The target is a bacterial 5-hydroxyisourate hydrolase: MNAITTHVLDTAAGRPAAGVPVTLEARDDAGVWREVGRGTTDEDGRLRELLPPAFALRGGAYRLTFDVAAYFSAQGTEGFYTEVFISFVVRDAGAHYHVPLLLSPYGYSTYRGS

The starting binder is an antibody Fv: VH: QVQLQESGPGLVKPSETLSLTCTVSGGSSSNTKYYSGWIRQPPGKGLEWIGSIYDGGRTYYNPSLKSRVTISVDTSKNQFSLKMNSMTAADTAVYYCARSEYDSGSTSSYYDYVPFEYWGQGTLVTVSS VL: QSALTQPPSVSGAPGQRVAISCTGSSADDVNFDYVHWYQQLPRTAPKLLIYGNDKRPSGVPDRFSGSQSGTSASLVITGLQPEDEADYFCQSVDFKKNLIVFGTGTKVTVL

The predicted pose of the binder on its target:
């Protein structure tokens, strides 16, 4: 299991959101965001290999970016958002961080899962 | 000073399983994380990553080898190991273990993706009948 | 499959500058933000030389330097010395294949 994971649920359709492009960035000491991982959600709406090998989880700020416009366009659905950005802080680098997205065309929510 | 040493047989018969162990000495404090791996080098050729393991047991494998490779860690012995099934003559190579240590509390690093910082001396494994 | 291509060999006289390129077969597959370099002296294990594109571990002379652009990385050796005769490998991560990739290797010969 990767140190950072996500799961996307399409709450309007009542099913997992497959095919959502996702990127993960880490913020350095200069305040610059660097891409540290990417992927696309699978049939279960999960991203199983967001982080390639050799990734070293460290304390600091991270940001997930979900290309929800690409997802809704592929569904033939008009949505309000272009991307969803979720920034969060890692304080315990030994922990696992699950950051799901509950997504509909005109709303979303997120939380720290388990 | 972190030191690594490979151990295991130097000769393996075709179709059999290679089993290698890397013993690590000179380890760091409890706040230091580890990323350990196996890399091989056929005679006169380049380096090929086989797979890696974190100190918590999470594994990553080269997709081309994944079906026949298992890497494990024994933290109580400061060891990690490689098993590779169904060996053929094409698997003849020098096998290296390697490790990186990192401080998970630091935010000031450009190495989000760690290198292989420490290497064993390597062990030649020959696949021959 | 992605590969990191390096020239098979480069050479220089003592004191000269040599450069070793590391290029991907496809820029979209390999992330050049995280390139590492290793030196392999004859009949020895690789040794970390440069990490994170341009950082030197303790004990590595400042005549070794690394750099990158979005499509390639480079290792430069200035003030070339006889003990620099070795094989040099770049290494990065292919984000699409979840694969650690080593370059094809460059033999440096000191004339």
């Amino acid at each position: 299991m990767n140190a950072i994971t996500t799961h996307v649920l399409d709450t309007a359709a009542g099913r997992p959101a497959a095919g959502v492009p996702v990127t993960l960035e880490a913020r350095d000491d200069a305040g610059v965001w660097r891409e540290v991982g990417r992927g696309t959600t699978d049939e279960d709406g999960r991203l199983r290999e967001l982080l390639p090998p050799a990734f070293a989880l460290r304390g600091g700020a991270y940001r997930l970016t979900f290309d929800v416009a690409a997802y809704f366009s592929a569904q033939g659905t008009e949505g309000f958002y272009t991307e969803v950005f979720i920034s969060f802080v890692v304080r315990d680098a030994g922990a696992h961080y699950h950051v799901p997205l509950l997504l509909s065309p005109y709303g979303y929510s997120t939380y720290r899962g388990s | 000073q972190v030191q690594l040493q490979e151990s295991g047989p130097g000769l393996v018969k075709p179709s059999e399983t290679l089993s290698l162990t890397c013993t690590v000495s000179g380890g760091s404090s409890s706040n230091t994380k580890y990323y350990s791996g196996w890399i091989r080098q056929p005679p006169g050729k380049g380096l090929e990553w086989i797979g890696s393991i974190y100190d918590g047991g999470r594994t990553y494998y080269n997709p081309s080898l994944k079906s026949r490779v298992t890497i494990s860690v024994d933290t109580s012995k400061n060891q990690f190991s490689l098993k590779m099934n169904s060996m053929t003559a094409a698997d003849t190579a020098v096998y290296y273990c390697a490790r990186s240590e990192y401080d998970s509390g630091s935010t000031s690093s450009y190495y989000d993706y760690v290198p292989f910082e420490y290497w064993g001396q390597g062990t030649l494994v020959t696949v021959s009948s | 499959q992605s590969a990191l291509t390096q020239p098979p060999s480069v050479s220089g006289a003592p004191g000269q500058r040599v450069a070793i390129s590391c290029t991907g077969s496809s820029a979209d597959d390999v992330n050049f933000d995280y390139v590492h370099w290793y030196q392999q002296l004859p009949r020895t294990a690789p040794k970390l030389l440069i990490y994170g594109n341009d950082k030197r571990p303790s004990g590595v002379p400042d005549r070794f330097s690394g750099s990158q652009s979005g499509t390639s990385a480079s290792l430069v050796i200035t003030g070339l010395q006889p003990e620099d005769e070795a094989d040099y490998f770049c290494q990065s991560v292919d984000f699409k294949k979840n694969l650690i990739v080593f370059g094809t290797g460059t033999k440096v010969t000191v004339l």

The site centres on a target loop running Pro52, Pro53, Ala54, Phe55 and Ala56, with Val36 on a neighbouring strand. Around this nonpolar patch lie the target's charged Asp29, Arg34, Arg38, Glu49 and Arg58. Binder residues are labelled heavy or light and numbered sequentially along each chain, not by an antibody scheme. All structures and binding effects here are computed, not measured.

## Mutant 1: heavy S109E and V114F

Together, these CDR-H3 replacements are predicted to be neutral. Heavy position 109 has no steady contact as serine or glutamate. Heavy Phe114 keeps valine's backbone hydrogen bond to target Ala54, which needs no particular side chain, and also reaches Ala56. Neither replacement is kept.

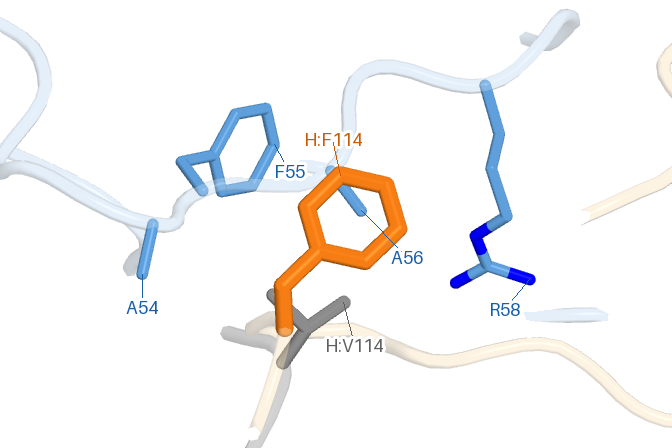
Heavy V114F, with the old side chain gray, the new one orange, and target Ala54, Phe55 and Ala56 blue. These views use one predicted model apiece and draw its polar contacts as dashes; some don't hold up in repeat predictions, and the text doesn't count them.

## Mutant 2: heavy Y35D and Y102D

Swapping both tyrosines for aspartate is predicted to destabilize the complex. Heavy Tyr35 in CDR-H1 rests against target Pro53 and Ala54 and hydrogen-bonds to the Ala54 backbone, while heavy Tyr102 in CDR-H3 covers target Ala56. The aspartates lose nearly all of this, probably being too short and polar for the patch. Both tyrosines stay.

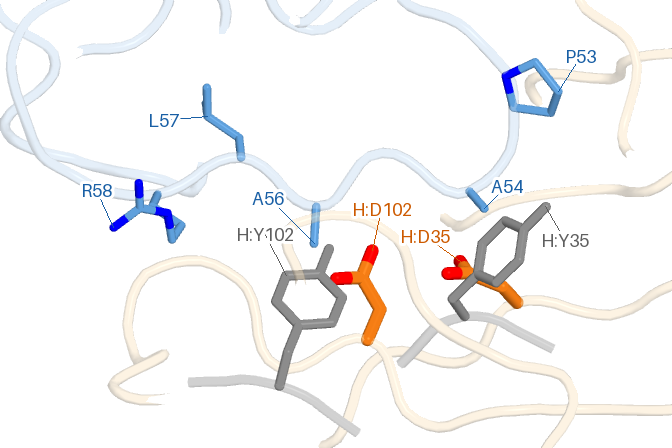
Heavy Y35D and Y102D with target Pro53, Ala54 and Ala56.

## Mutant 3: heavy Y113H and light F95S

This mutant is a poorer predicted binder and is dropped. Heavy Tyr113 in CDR-H3 spans target Val36 and Pro52 through Phe55, whereas histidine holds only Ala54. In CDR-L3, light Phe95 lies against target Val36, Gly37 and Pro52, but serine just grazes Pro52. Either loss of nonpolar cover could be responsible.

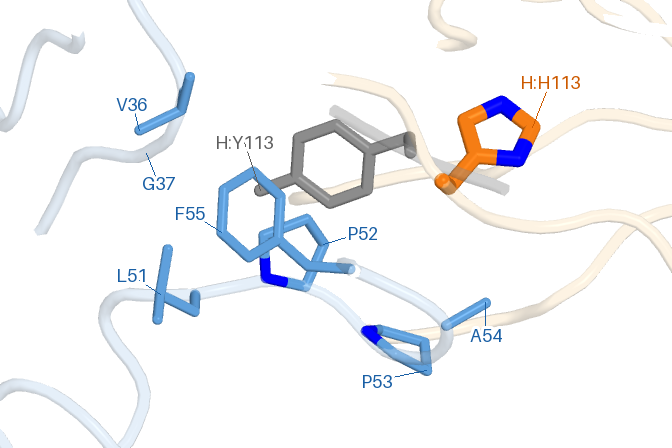
Heavy Y113H with target Val36 and Pro52 through Phe55.

## Mutant 4: heavy Y60F and T107Y

Predicted affinity is about unchanged, so the starting design stands. In CDR-H2, heavy Phe60 still meets target Pro52 and Pro53 but gives up hydrogen bonds to Asn2 and the Leu51 backbone. Heavy Tyr107 loses threonine's bond to target Asp29. These bonds appear dispensable, perhaps because water can substitute.

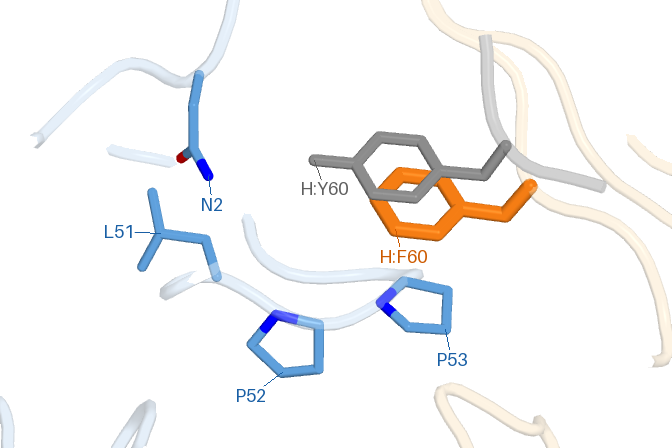
Heavy Y60F with target Asn2, Leu51, Pro52 and Pro53.

## Mutant 5: heavy R58L and Y111H

The pair is predicted to be neutral and is not carried forward. Leucine largely loses the contact that heavy Arg58 in CDR-H2 makes with target Met1 and Asn2. At heavy position 111, packing against target Arg58 gives way to a hydrogen bond from the binder's backbone. Both spots seem tolerant.

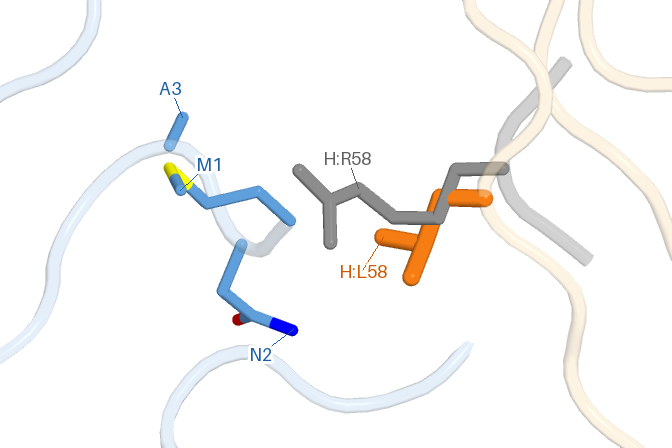
Heavy R58L with target Met1, Asn2 and Ala3.

## Mutant 6: heavy Y110D and light N98K

These replacements are predicted to stabilize the complex, and both enter the best design so far. Light Asn98 in CDR-L3 hydrogen-bonds to target Glu49. Lysine instead reaches the backbones of target Arg38, Glu49 and Leu50 while lying against Glu49 and Pro52. Its long chain and positive tip suit a cluster of carbonyl oxygens near an acid. Heavy position 110 has no steady contact either way, so lysine is the likelier contributor, though it is not tested alone.

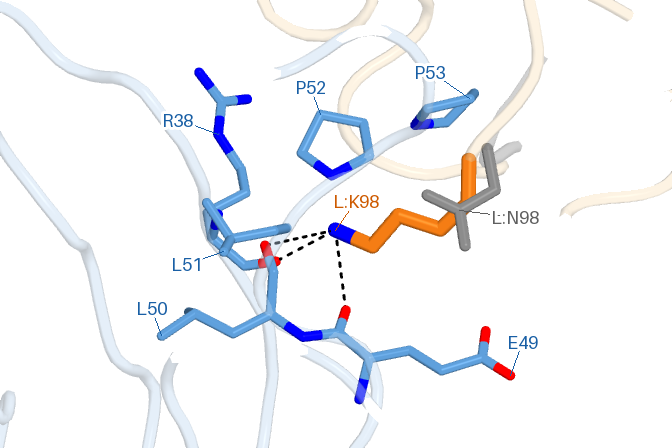
Light N98K with target Arg38, Glu49, Leu50 and Pro52.

## Mutant 7: heavy Y102A and light K98E

Predicted affinity is far lower than for the best design so far, and both replacements are discarded. Light Glu98 cannot donate lysine's hydrogen bonds, and it puts a negative charge beside target Glu49, where repulsion is likely. Heavy Ala102 scarcely reaches target Ala56, which may add to the cost.

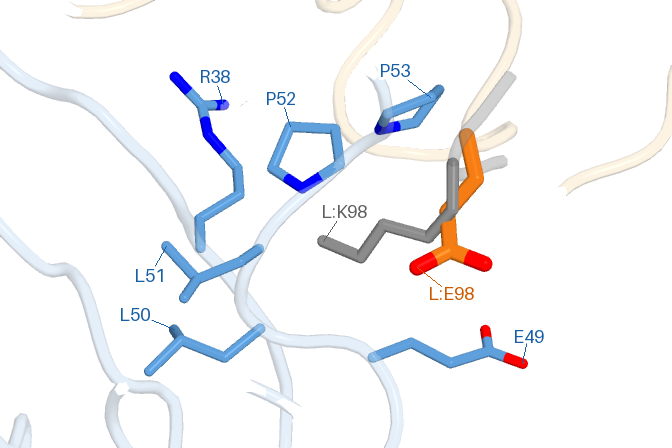
Light K98E with target Arg38, Glu49 and Leu50.

## Mutant 8: heavy S109Q and light V93R

This combination is predicted to be strongly deleterious and is set aside. Light Val93 in CDR-L3 sits against target Pro52, while arginine only brushes Pro53. Heavy Gln109 contacts target Arg58 where serine contacted Arg34. A bulky charge beside the prolines is the more plausible problem, but the two effects are not separated.

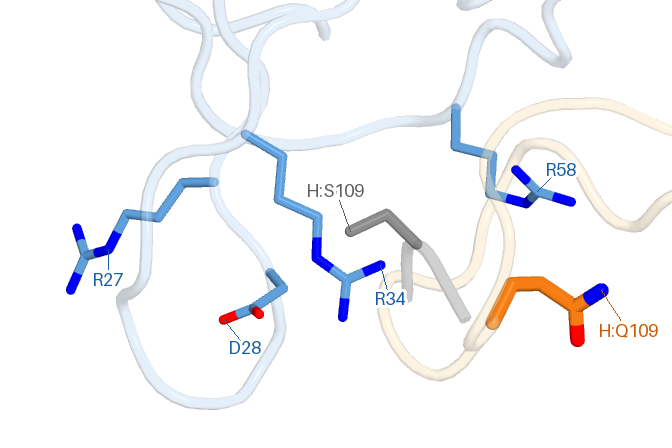
Heavy S109Q with target Arg34 and Arg58.

## Mutant 9: heavy Y113F and light Y34D

The result is a better predicted binder, which becomes the best design so far. Heavy Phe113 loses the hydrogen bond to the target Val36 backbone but still covers Val36, Pro52, Ala54 and Phe55, suggesting that the ring is what matters. In CDR-L1, light Tyr34 only skims target Arg34, and aspartate has no steady contact. Nearby, light Asp29 gains packing against target Arg38. The contacts do not clearly explain the gain.

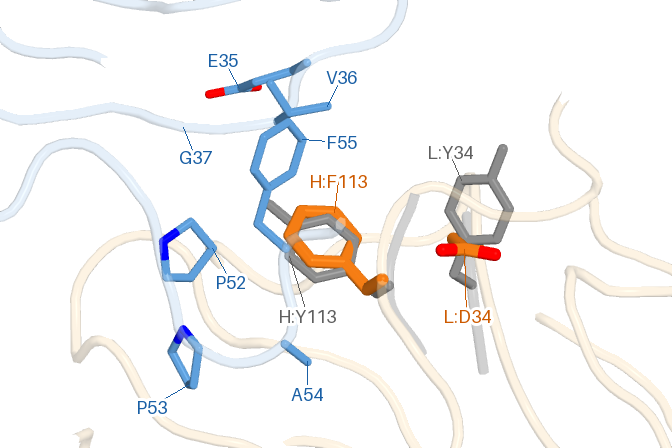
Heavy Y113F and light Y34D with target Val36, Pro52, Ala54 and Phe55.

## Mutant 10: heavy S109A and light D29Q

Predicted affinity hardly moves, and neither replacement is kept. Heavy Ala109 stays against target Arg58 without serine's hydrogen bond. Light Gln29 turns a salt bridge with target Arg38 into a hydrogen bond, so a neutral polar partner may be enough there.

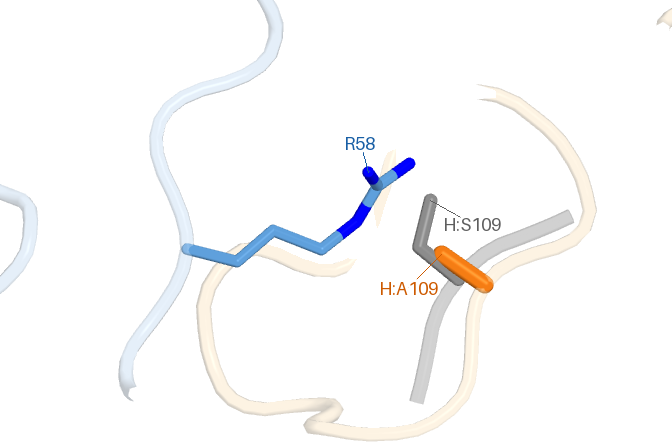
Heavy S109A with target Arg58.

## Mutant 11: heavy S106L and F113S

These CDR-H3 replacements are predicted to destabilize the complex and are dropped. Heavy Ser106 is only marginally in contact, and leucine finds no steady partner. Heavy Ser113 gives up the ring's broad packing, retaining faint contact with target Pro53 through Phe55. As with histidine earlier, this points to a need for a large hydrophobic ring.

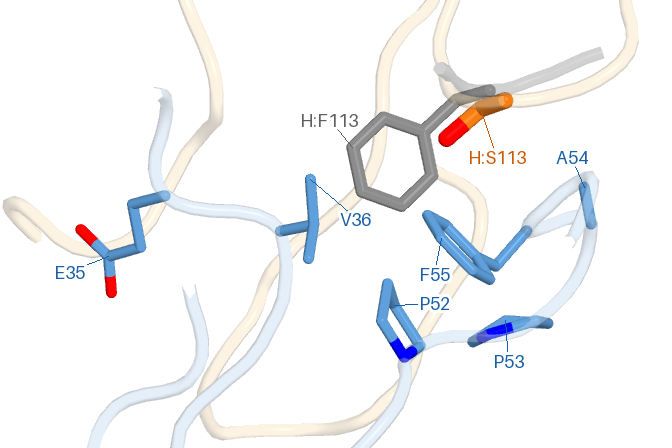
Heavy F113S with target Val36 and Pro52 through Phe55.

## Mutant 12: heavy Y35F and light D34Y

This pair is predicted to be beneficial and is carried forward, restoring the original light Tyr34. Heavy Phe35 loses the hydrogen bond to target Ala54 but now lies against Pro53 as well as Ala54. Unlike aspartate, it keeps a ring on the nonpolar loop, which may explain the contrast. Light Tyr34 again skims target Arg34, and heavy Ser109 gains contacts with target Asp28 and Asp29, so the credit cannot go to one replacement.

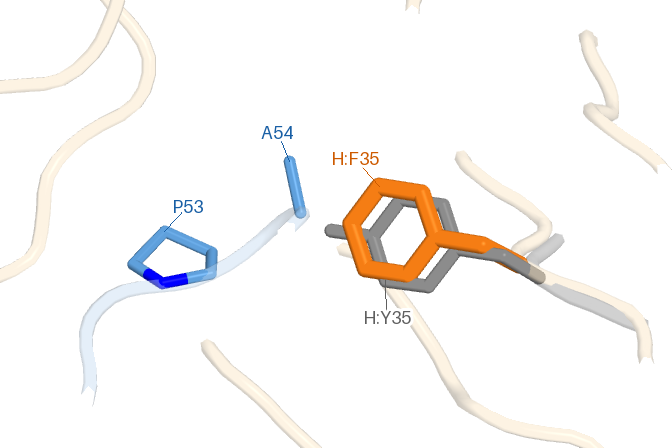
Heavy Y35F with target Pro53 and Ala54.

## Mutant 13: heavy R58S and T107D

The predicted effect is neutral, leaving the best design so far in place. Heavy Ser58 loses arginine's hydrogen bond to the target Met1 backbone, again suggesting that this edge contributes little. Heavy position 107 only grazes target Asp29, Arg58 and Gly59 with either side chain.

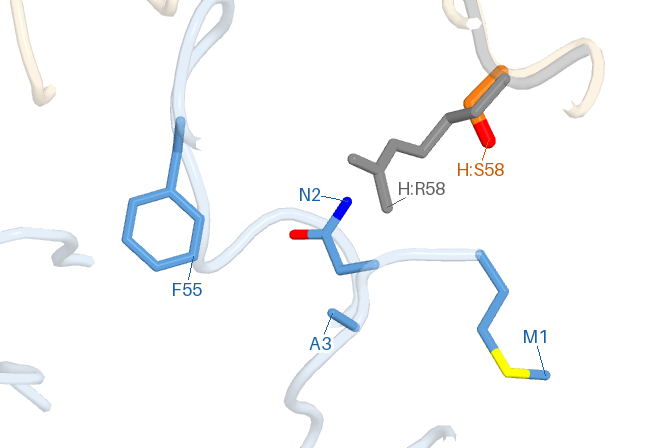
Heavy R58S with target Met1, Asn2 and Ala3.

## Mutant 14: heavy Y60R and S109I

Predicted affinity is lower, and the mutant is not kept. Heavy Arg60 preserves contact with both target prolines and adds a hydrogen bond to the Pro52 backbone, though its charge may suit them less than a ring does. Heavy Ile109 trades serine's contacts with target Asp28 and Asp29, including hydrogen bonds, for packing against Arg58. That could matter, although glutamate and alanine were tolerated there in earlier designs.

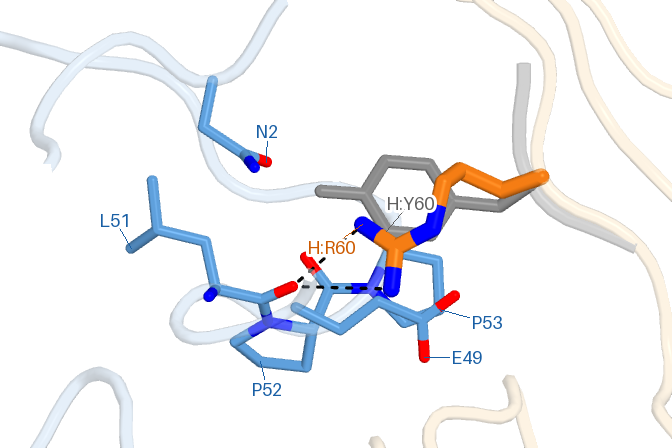
Heavy Y60R with target Leu51, Pro52 and Pro53.

## The resulting design

The overall best is mutant 12, a far better predicted binder than the start, with a confidently modelled interface. It carries heavy Y35F, Y110D and Y113F, plus light N98K: VH: QVQLQESGPGLVKPSETLSLTCTVSGGSSSNTKYFSGWIRQPPGKGLEWIGSIYDGGRTYYNPSLKSRVTISVDTSKNQFSLKMNSMTAADTAVYYCARSEYDSGSTSSDYDFVPFEYWGQGTLVTVSS VL: QSALTQPPSVSGAPGQRVAISCTGSSADDVNFDYVHWYQQLPRTAPKLLIYGNDKRPSGVPDRFSGSQSGTSASLVITGLQPEDEADYFCQSVDFKKKLIVFGTGTKVTVL

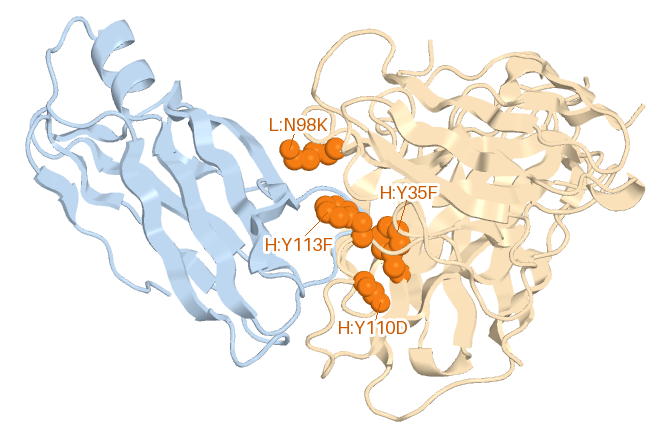
The whole final complex, with the target pale blue, the binder pale orange, and side chains that differ from the start as orange spheres.

## What this target wants

The predictions favor nonpolar cover over target Val36 and the loop from Pro52 to Ala56. That means aromatic rings at heavy 35, 60, 102 and 113 and light 95, with a small hydrophobic residue at light 93. Phenylalanine serves at heavy 35, 60 and 113, so tyrosine's hydroxyl appears optional there. They also favor lysine at light 98, where it can reach backbone carbonyls around target Glu49. Heavy 58, 107 and 111 look more forgiving.

Because every mutant pairs two replacements, these preferences are inferences. The predictions argue against shrinking the central rings, placing charged side chains at heavy 35 or 60 or light 93 beside the prolines, and setting an acid next to target Glu49.